# A nanobody against the helical face of a MarR regulator

The binder covers a mostly helical surface of a MarR family transcriptional regulator from Enterobacteriaceae. Aliphatic and aromatic side chains line much of it, with a short hydrophobic loop on one side and a more polar stretch of helix on another.

Target sequence: MLDKLGLTYPQYLVMITLWNQDGRTVKELGGILFLESSTLTPLLKRLESAGLITRTRNPKDEREVLIHLTEKGDTLKIEASNITRCIVDTLGMDADAVADIKSSVDKIRDRLHRAQRPDN

Starting nanobody (VHH): QVQLQESGGGLVQAGDSLRLSCAASGRTFSILQMGWFRQAPGKEREFVAGIFSIGGSTHYADFVKGRFTISRDNVKNTVYLQMNSLKPEDTAVYYCAALRVSYSGGNYVLTYYWGQGTQVTVSS

Co-folded model of the target and the binder:
Amino acid sequence: MLDKLGLTYPQYLVMITLWNQDGRTVKELGGILFLESSTLTPLLKRLESAGLITRTRNPKDEREVLIHLTEKGDTLKIEASNITRCIVDTLGMDADAVADIKSSVDKIRDRLHRAQRPDN
Amino acid sequence: QVQLQESGGGLVQAGDSLRLSCAASGRTFSILQMGWFRQAPGKEREFVAGIFSIGGSTHYADFVKGRFTISRDNVKNTVYLQMNSLKPEDTAVYYCAALRVSYSGGNYVLTYYWGQGTQVTVSS
Repeated sequence: MLDKLGLTYPQYLVMITLWNQDGRTVKELGGILFLESSTLTPLLKRLESAGLITRTRNPKDEREVLIHLTEKGDTLKIEASNITRCIVDTLGMDADAVADIKSSVDKIRDRLHRAQRPDN
Repeated sequence: QVQLQESGGGLVQAGDSLRLSCAASGRTFSILQMGWFRQAPGKEREFVAGIFSIGGSTHYADFVKGRFTISRDNVKNTVYLQMNSLKPEDTAVYYCAALRVSYSGGNYVLTYYWGQGTQVTVSS
């Protein structure tokens, strides 16, 4: 699924935060995504190389690096929306999660059949 | 809604180990990005460890790398922080945090959940 966007999962999460609000600092992105800056910087460099973001020094505070979407990065948002829904479903559907969901569904179905059973 | 409840804090001696737990309520634990933060008196809250929902890869602040291990159990809806070789400078309130990402009404929505914190005190 993410392969169609050309993104790894961490890169996809970065893009989501920017689609939510553009112009975030690297520090803000790390805080939002629970990522250490040493992990985040290589991800951002790859996104910049792919033409999806720009990294610029904050003109008001040169210690900060601001991250902005490019036009290409912004327009990717629509294509990604279906993948976001699919990832939410897929995370709940790994082998163990599927087994747990099936068990829960079976229990609910059995209780509904008992409650709706016309003995009378 | 997601509610987070930390446990496992306490008073220990330098060099001891302690395991923190964070139980999450709600149906979407498996899609949450989970992390631990800490705050010592008079300091800003700082990142300690995080774990991705997909792939389960882990990330650590430089100051705790090698001593702490984050893990998650999607069956028990729980994230853990195993803290080894504790030092007095690890004394802080430790907070569990979760990030939920969703797409609604044409917009991406980021929702944060924070626990109440659990005190860890490391005596020399």

Residues are numbered sequentially along each chain, not by an antibody scheme. Every structure and binding outcome here is computed rather than measured.

## The CDR loops against the target helices

The first mutant, Ile54 to Leu with Tyr108 to Phe, is predicted to preserve the affinity of the starting design, which remains the running best. In CDR2, Leu54 keeps target Tyr9 but loses Leu91. In CDR3, Phe108 gives up the tyrosine's hydrogen bonds to target Lys77, Ser81 and Thr84, yet still lies against Ile16 and Trp19 and adds packing with Ala80 and Ser81. Nearby, binder Gly106 gains a backbone hydrogen bond to target Lys77, while binder Tyr103 leaves Thr84. The gains and losses may roughly cancel.

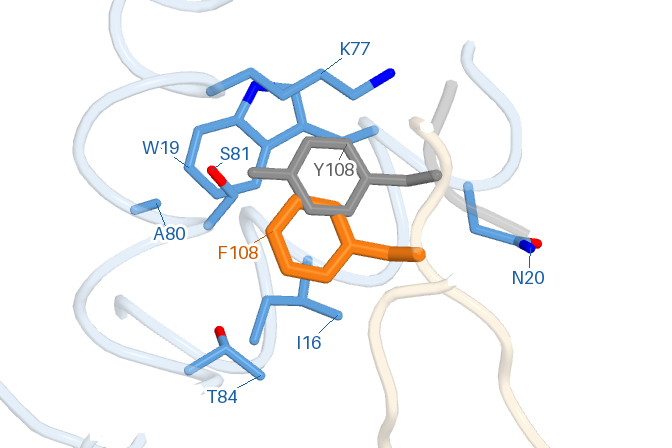
Tyr108 to Phe among target Ile16, Trp19, Lys77 and Thr84, with the old side chain gray, the new one orange and target residues blue. The close-ups each come from a single predicted structure, whose polar contacts are dashed; only those that persist from model to model count as bonds in the text.

The computed verdict on Ile31 to Tyr, Ser53 to Gly and Val101 to Lys is worsened binding. In the running best, Ile31 rests against target Val88 and Leu91, Ser53 hydrogen-bonds to Tyr9, and Val101 meets Ile16. The mutant cannot be placed reliably, so its contacts are unknown. Losing a hydroxyl or bringing a charge to a hydrophobic spot could each contribute.

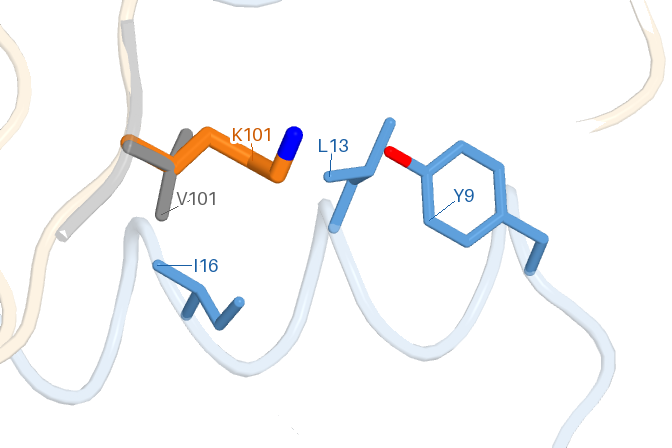
Val101 to Lys, overlaid on the earlier pose, with target Tyr9, Leu13 and Ile16.

Changing Ile54 to Leu alone is expected to leave an about equally good binder. The leucine again holds target Tyr9 and lets go of Leu91, suggesting that this position's reach to Leu91 matters little. The change is not kept.

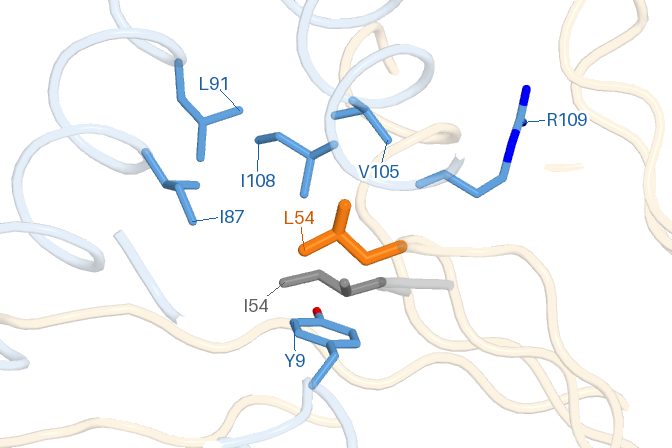
Ile54 to Leu with target Tyr9, Ile87 and Leu91.

For Ser30 to Leu, Gln33 to Lys and Ile54 to Pro, the model expects binding to fall. Ser30 only grazes target Leu91, but Gln33 hydrogen-bonds to target Tyr9 and touches Leu13, and Ile54 also meets Tyr9. No dependable pose emerges for the mutant. A new charge and a backbone-restricting proline might both disturb the fit around Tyr9, though their effects cannot be separated.

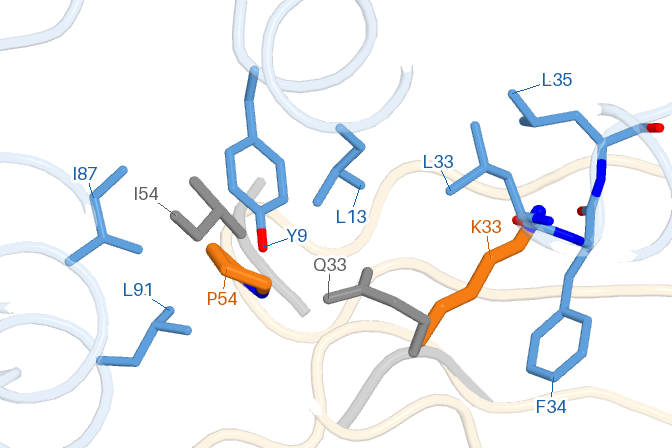
Gln33 to Lys and Ile54 to Pro, overlaid on the earlier pose, with target Tyr9, Leu13 and Leu91.

Tyr103 to Trp with Gly106 to Asp, compared with the running best, is predicted to reduce affinity. Tyr103 lies along target Ser81, Thr84 and Arg85, while Gly106 brushes Lys77. The mutant's placement is uncertain, so contacts cannot explain the loss. The larger ring or the added carboxylate may fit poorly against this helix.

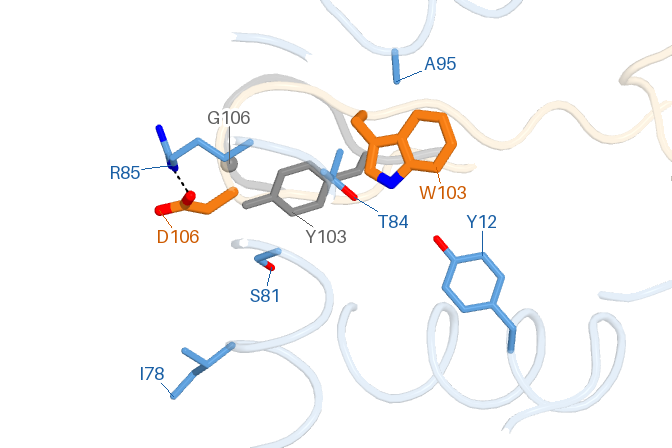
Tyr103 to Trp and Gly106 to Asp with target Ser81, Thr84 and Arg85.

## Around target Tyr9 and Leu91

For Phe29 to Ala in CDR1, the predicted verdict is improved binding, and this mutant becomes the running best. Phe29 has no lasting target contact, whereas Ala29 sits against target Leu91 in a shifted pose. Binder Leu32 gains a backbone hydrogen bond to target Tyr9 and contact with Leu13. Binder Gln33 leaves those two residues to bond with the backbone of target Leu33, and binder Ile31 leaves Leu91. Removing the bulky ring plausibly lets CDR1 settle more favorably.

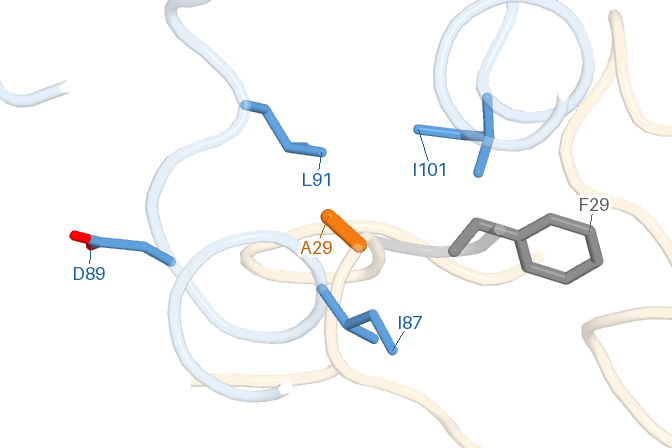
Phe29 to Ala near target Ile87, Asp89 and Leu91, with the old binder overlaid on the new pose.

Changing Ile54 to Tyr is expected to leave binding about as strong, and the running best stays. Both side chains contact only target Tyr9, so the ring and hydroxyl appear to find nothing extra.

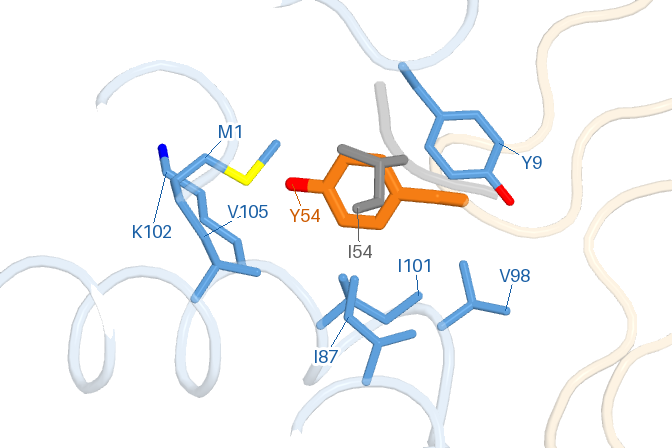
Ile54 to Tyr with target Tyr9, Ile87 and Ile101.

## CDR3 between target Trp19 and Arg85

For Tyr103 to Leu with Tyr108 to Phe, the model expects binding to rise, and both changes are carried forward. Tyr103 by now touches only target Ser81, while Leu103, in a shifted pose, also reaches Thr84 and Arg85. Phe108 loses the hydrogen bond to target Thr84 and packing with Asn20, but keeps its backbone bond to Asn20 and adds Lys77, Ala80 and Ser81. Binder Leu110 also picks up target Ile16. Broader nonpolar packing may outweigh the lost bond, although neither change is tested alone.

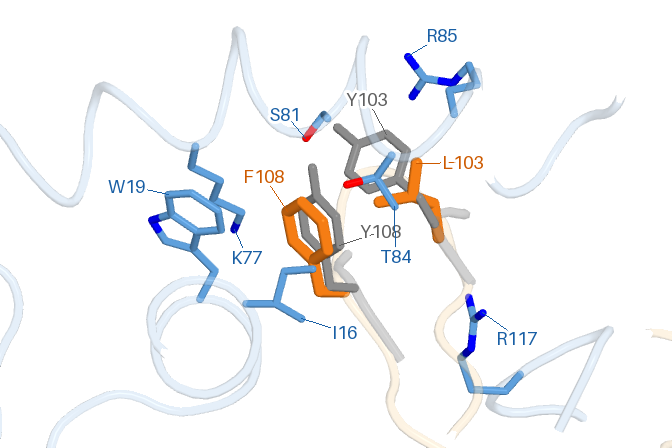
Tyr103 to Leu and Tyr108 to Phe with target Ile16, Trp19, Ser81 and Thr84, the old binder overlaid on the new pose.

Ser104 to Gly with Val109 to Leu is predicted to preserve affinity, and neither is kept. Position 104 makes no consistent contact in either form, and both residues at 109 merely skim target Asn20. They seem too peripheral for these modest changes to matter.

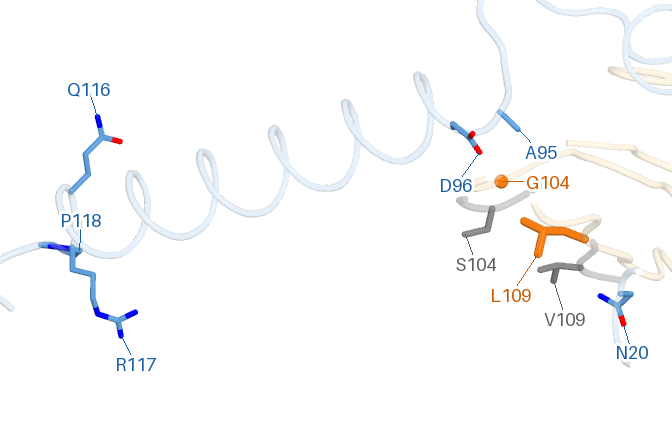
Ser104 to Gly and Val109 to Leu with target Asn20, Asp96 and Arg117.

## The target's Phe34 loop and neighboring helices

The modelled verdict on Gly35 to Tyr in the binder is improved binding, giving a new running best. Glycine scarcely reaches target Phe34, whereas tyrosine lies against it. The pose shifts, and binder Gln33 gives up its own contact with that ring. The likely gain is an aromatic partner for Phe34 where there was no side chain.

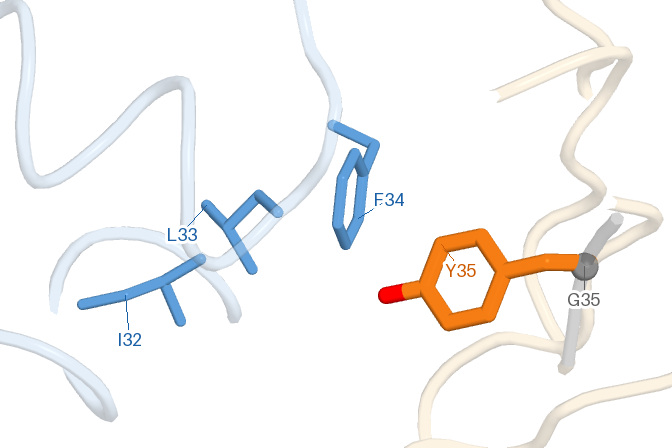
Gly35 to Tyr with target Ile32, Leu33 and Phe34.

Changing Phe52 to Met is expected to give a comparable binder, so the running best stands. Methionine covers the same target residues, Tyr9, Pro10, Leu13 and Leu35, and binder Gln33 regains Leu13. This patch apparently accepts a flexible hydrophobic chain as readily as a ring.

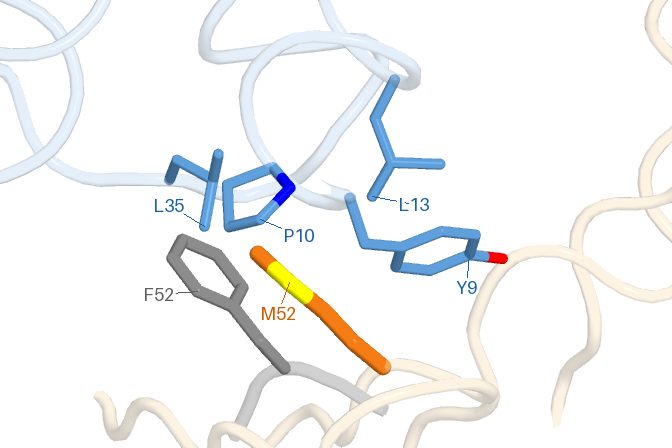
Phe52 to Met with target Tyr9, Pro10, Leu13 and Leu35.

For Arg27 to Lys, Ile31 to Thr and Phe52 to Leu, the model expects binding to fall sharply. Position 27 loses a faint contact with target Gly92, and position 31 trades a faint one with Tyr9 for packing against Leu91. Leu52 no longer reaches target Leu35. As the pose shifts, binder Leu32 loses both its bond to Tyr9 and its contact with Leu13. Binder Gln33 loses its bond to target Leu33 and moves against Tyr9. This loosening of CDR1 may explain the size of the drop, but it cannot be traced to one change.

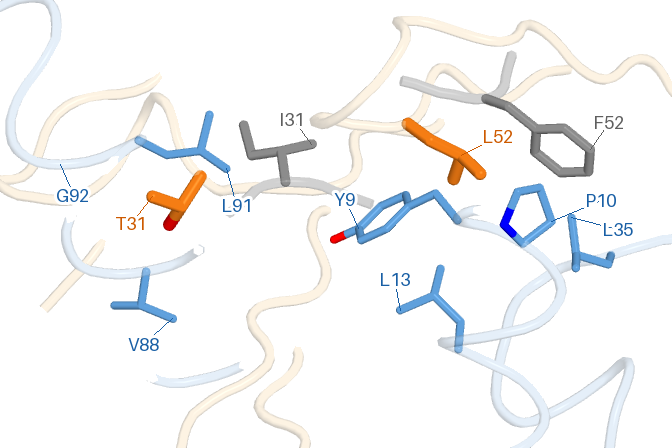
Phe52 to Leu and Ile31 to Thr with target Tyr9, Leu13, Leu35 and Leu91.

Ile54 to Leu, now compared with the current running best, is again predicted to preserve affinity and is not adopted. Either isomer touches just target Tyr9, which seems indifferent to where the side chain branches.

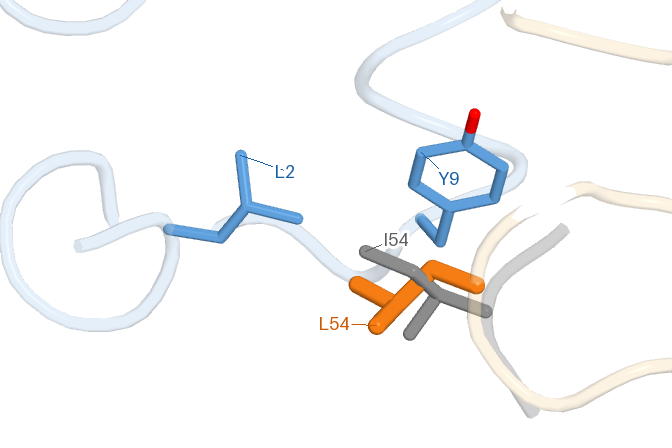
Ile54 to Leu with target Leu2 and Tyr9.

The predicted verdict on Leu32 to Ile with Phe52 to Tyr is worsened binding. Binder Ile32 retains the backbone bond to target Tyr9 and the contact with Leu13, but Tyr52 loses target Leu35, as Leu52 does. The hydroxyl may suit this nonpolar patch poorly, although a cost from the branching at position 32 is not excluded.

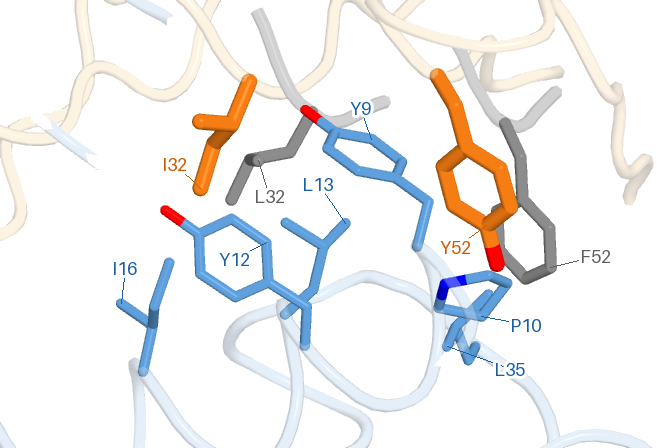
Phe52 to Tyr and Leu32 to Ile with target Tyr9, Pro10, Leu13 and Leu35.

Combining Phe52 to Met, Ile54 to Leu and Gly106 to Ile is expected to make a stronger binder, and all three are kept. Met52 and Leu54 preserve their predecessors' contacts. Where Gly106 only brushes target Lys77 and Arg85, Ile106 rests against Ser81. Binder Gly105 gains a backbone hydrogen bond to target Arg85, and binder Gln33 regains Leu13. Each CDR2 change is neutral alone on this background, which points to Ile106, though the changes could also cooperate.

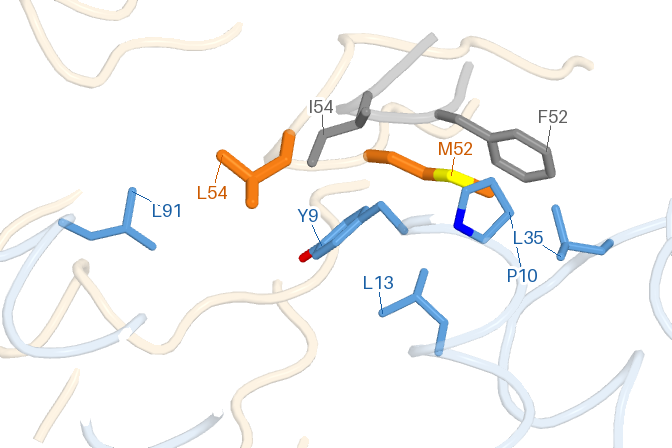
Phe52 to Met and Ile54 to Leu with target Tyr9, Pro10, Leu13 and Leu35.

## The whole interface

That mutant is the overall best, with a confidently modelled interface and far better predicted binding than the start. It carries Phe29 to Ala, Gly35 to Tyr, Phe52 to Met, Ile54 to Leu, Tyr103 to Leu, Gly106 to Ile and Tyr108 to Phe.

Final nanobody: QVQLQESGGGLVQAGDSLRLSCAASGRTASILQMYWFRQAPGKEREFVAGIMSLGGSTHYADFVKGRFTISRDNVKNTVYLQMNSLKPEDTAVYYCAALRVSLSGINFVLTYYWGQGTQVTVSS

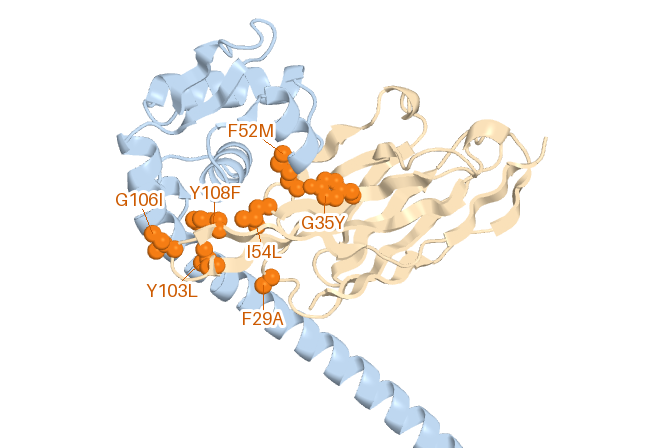
The whole complex, with the target pale blue, the binder pale orange and side chains that differ from the start as orange spheres.

The predictions favor broad hydrophobic coverage, secured by hydrogen bonds that mostly involve backbone. In CDR1 they favor a small residue at 29 beside target Leu91, with Leu32 and Gln33 bonding to target Tyr9 and Leu33. Target Phe34 suits aromatic neighbors, supplied by binder Tyr35, Phe37, Phe47 and Tyr112. Binder position 52 does best with Phe or Met, which span target Tyr9 to Leu35, while 54 tolerates Ile, Leu or Tyr. In CDR3, nonpolar Leu103, Ile106, Phe108 and Leu110 cover the helices bearing target Ile16 and Ser81.

The warnings are less certain because they come from combined changes. The predictions disfavor mutants with new charges at binder positions 33, 101 or 106, proline at 54, tryptophan at 103, or a residue at 52 that loses touch with target Leu35.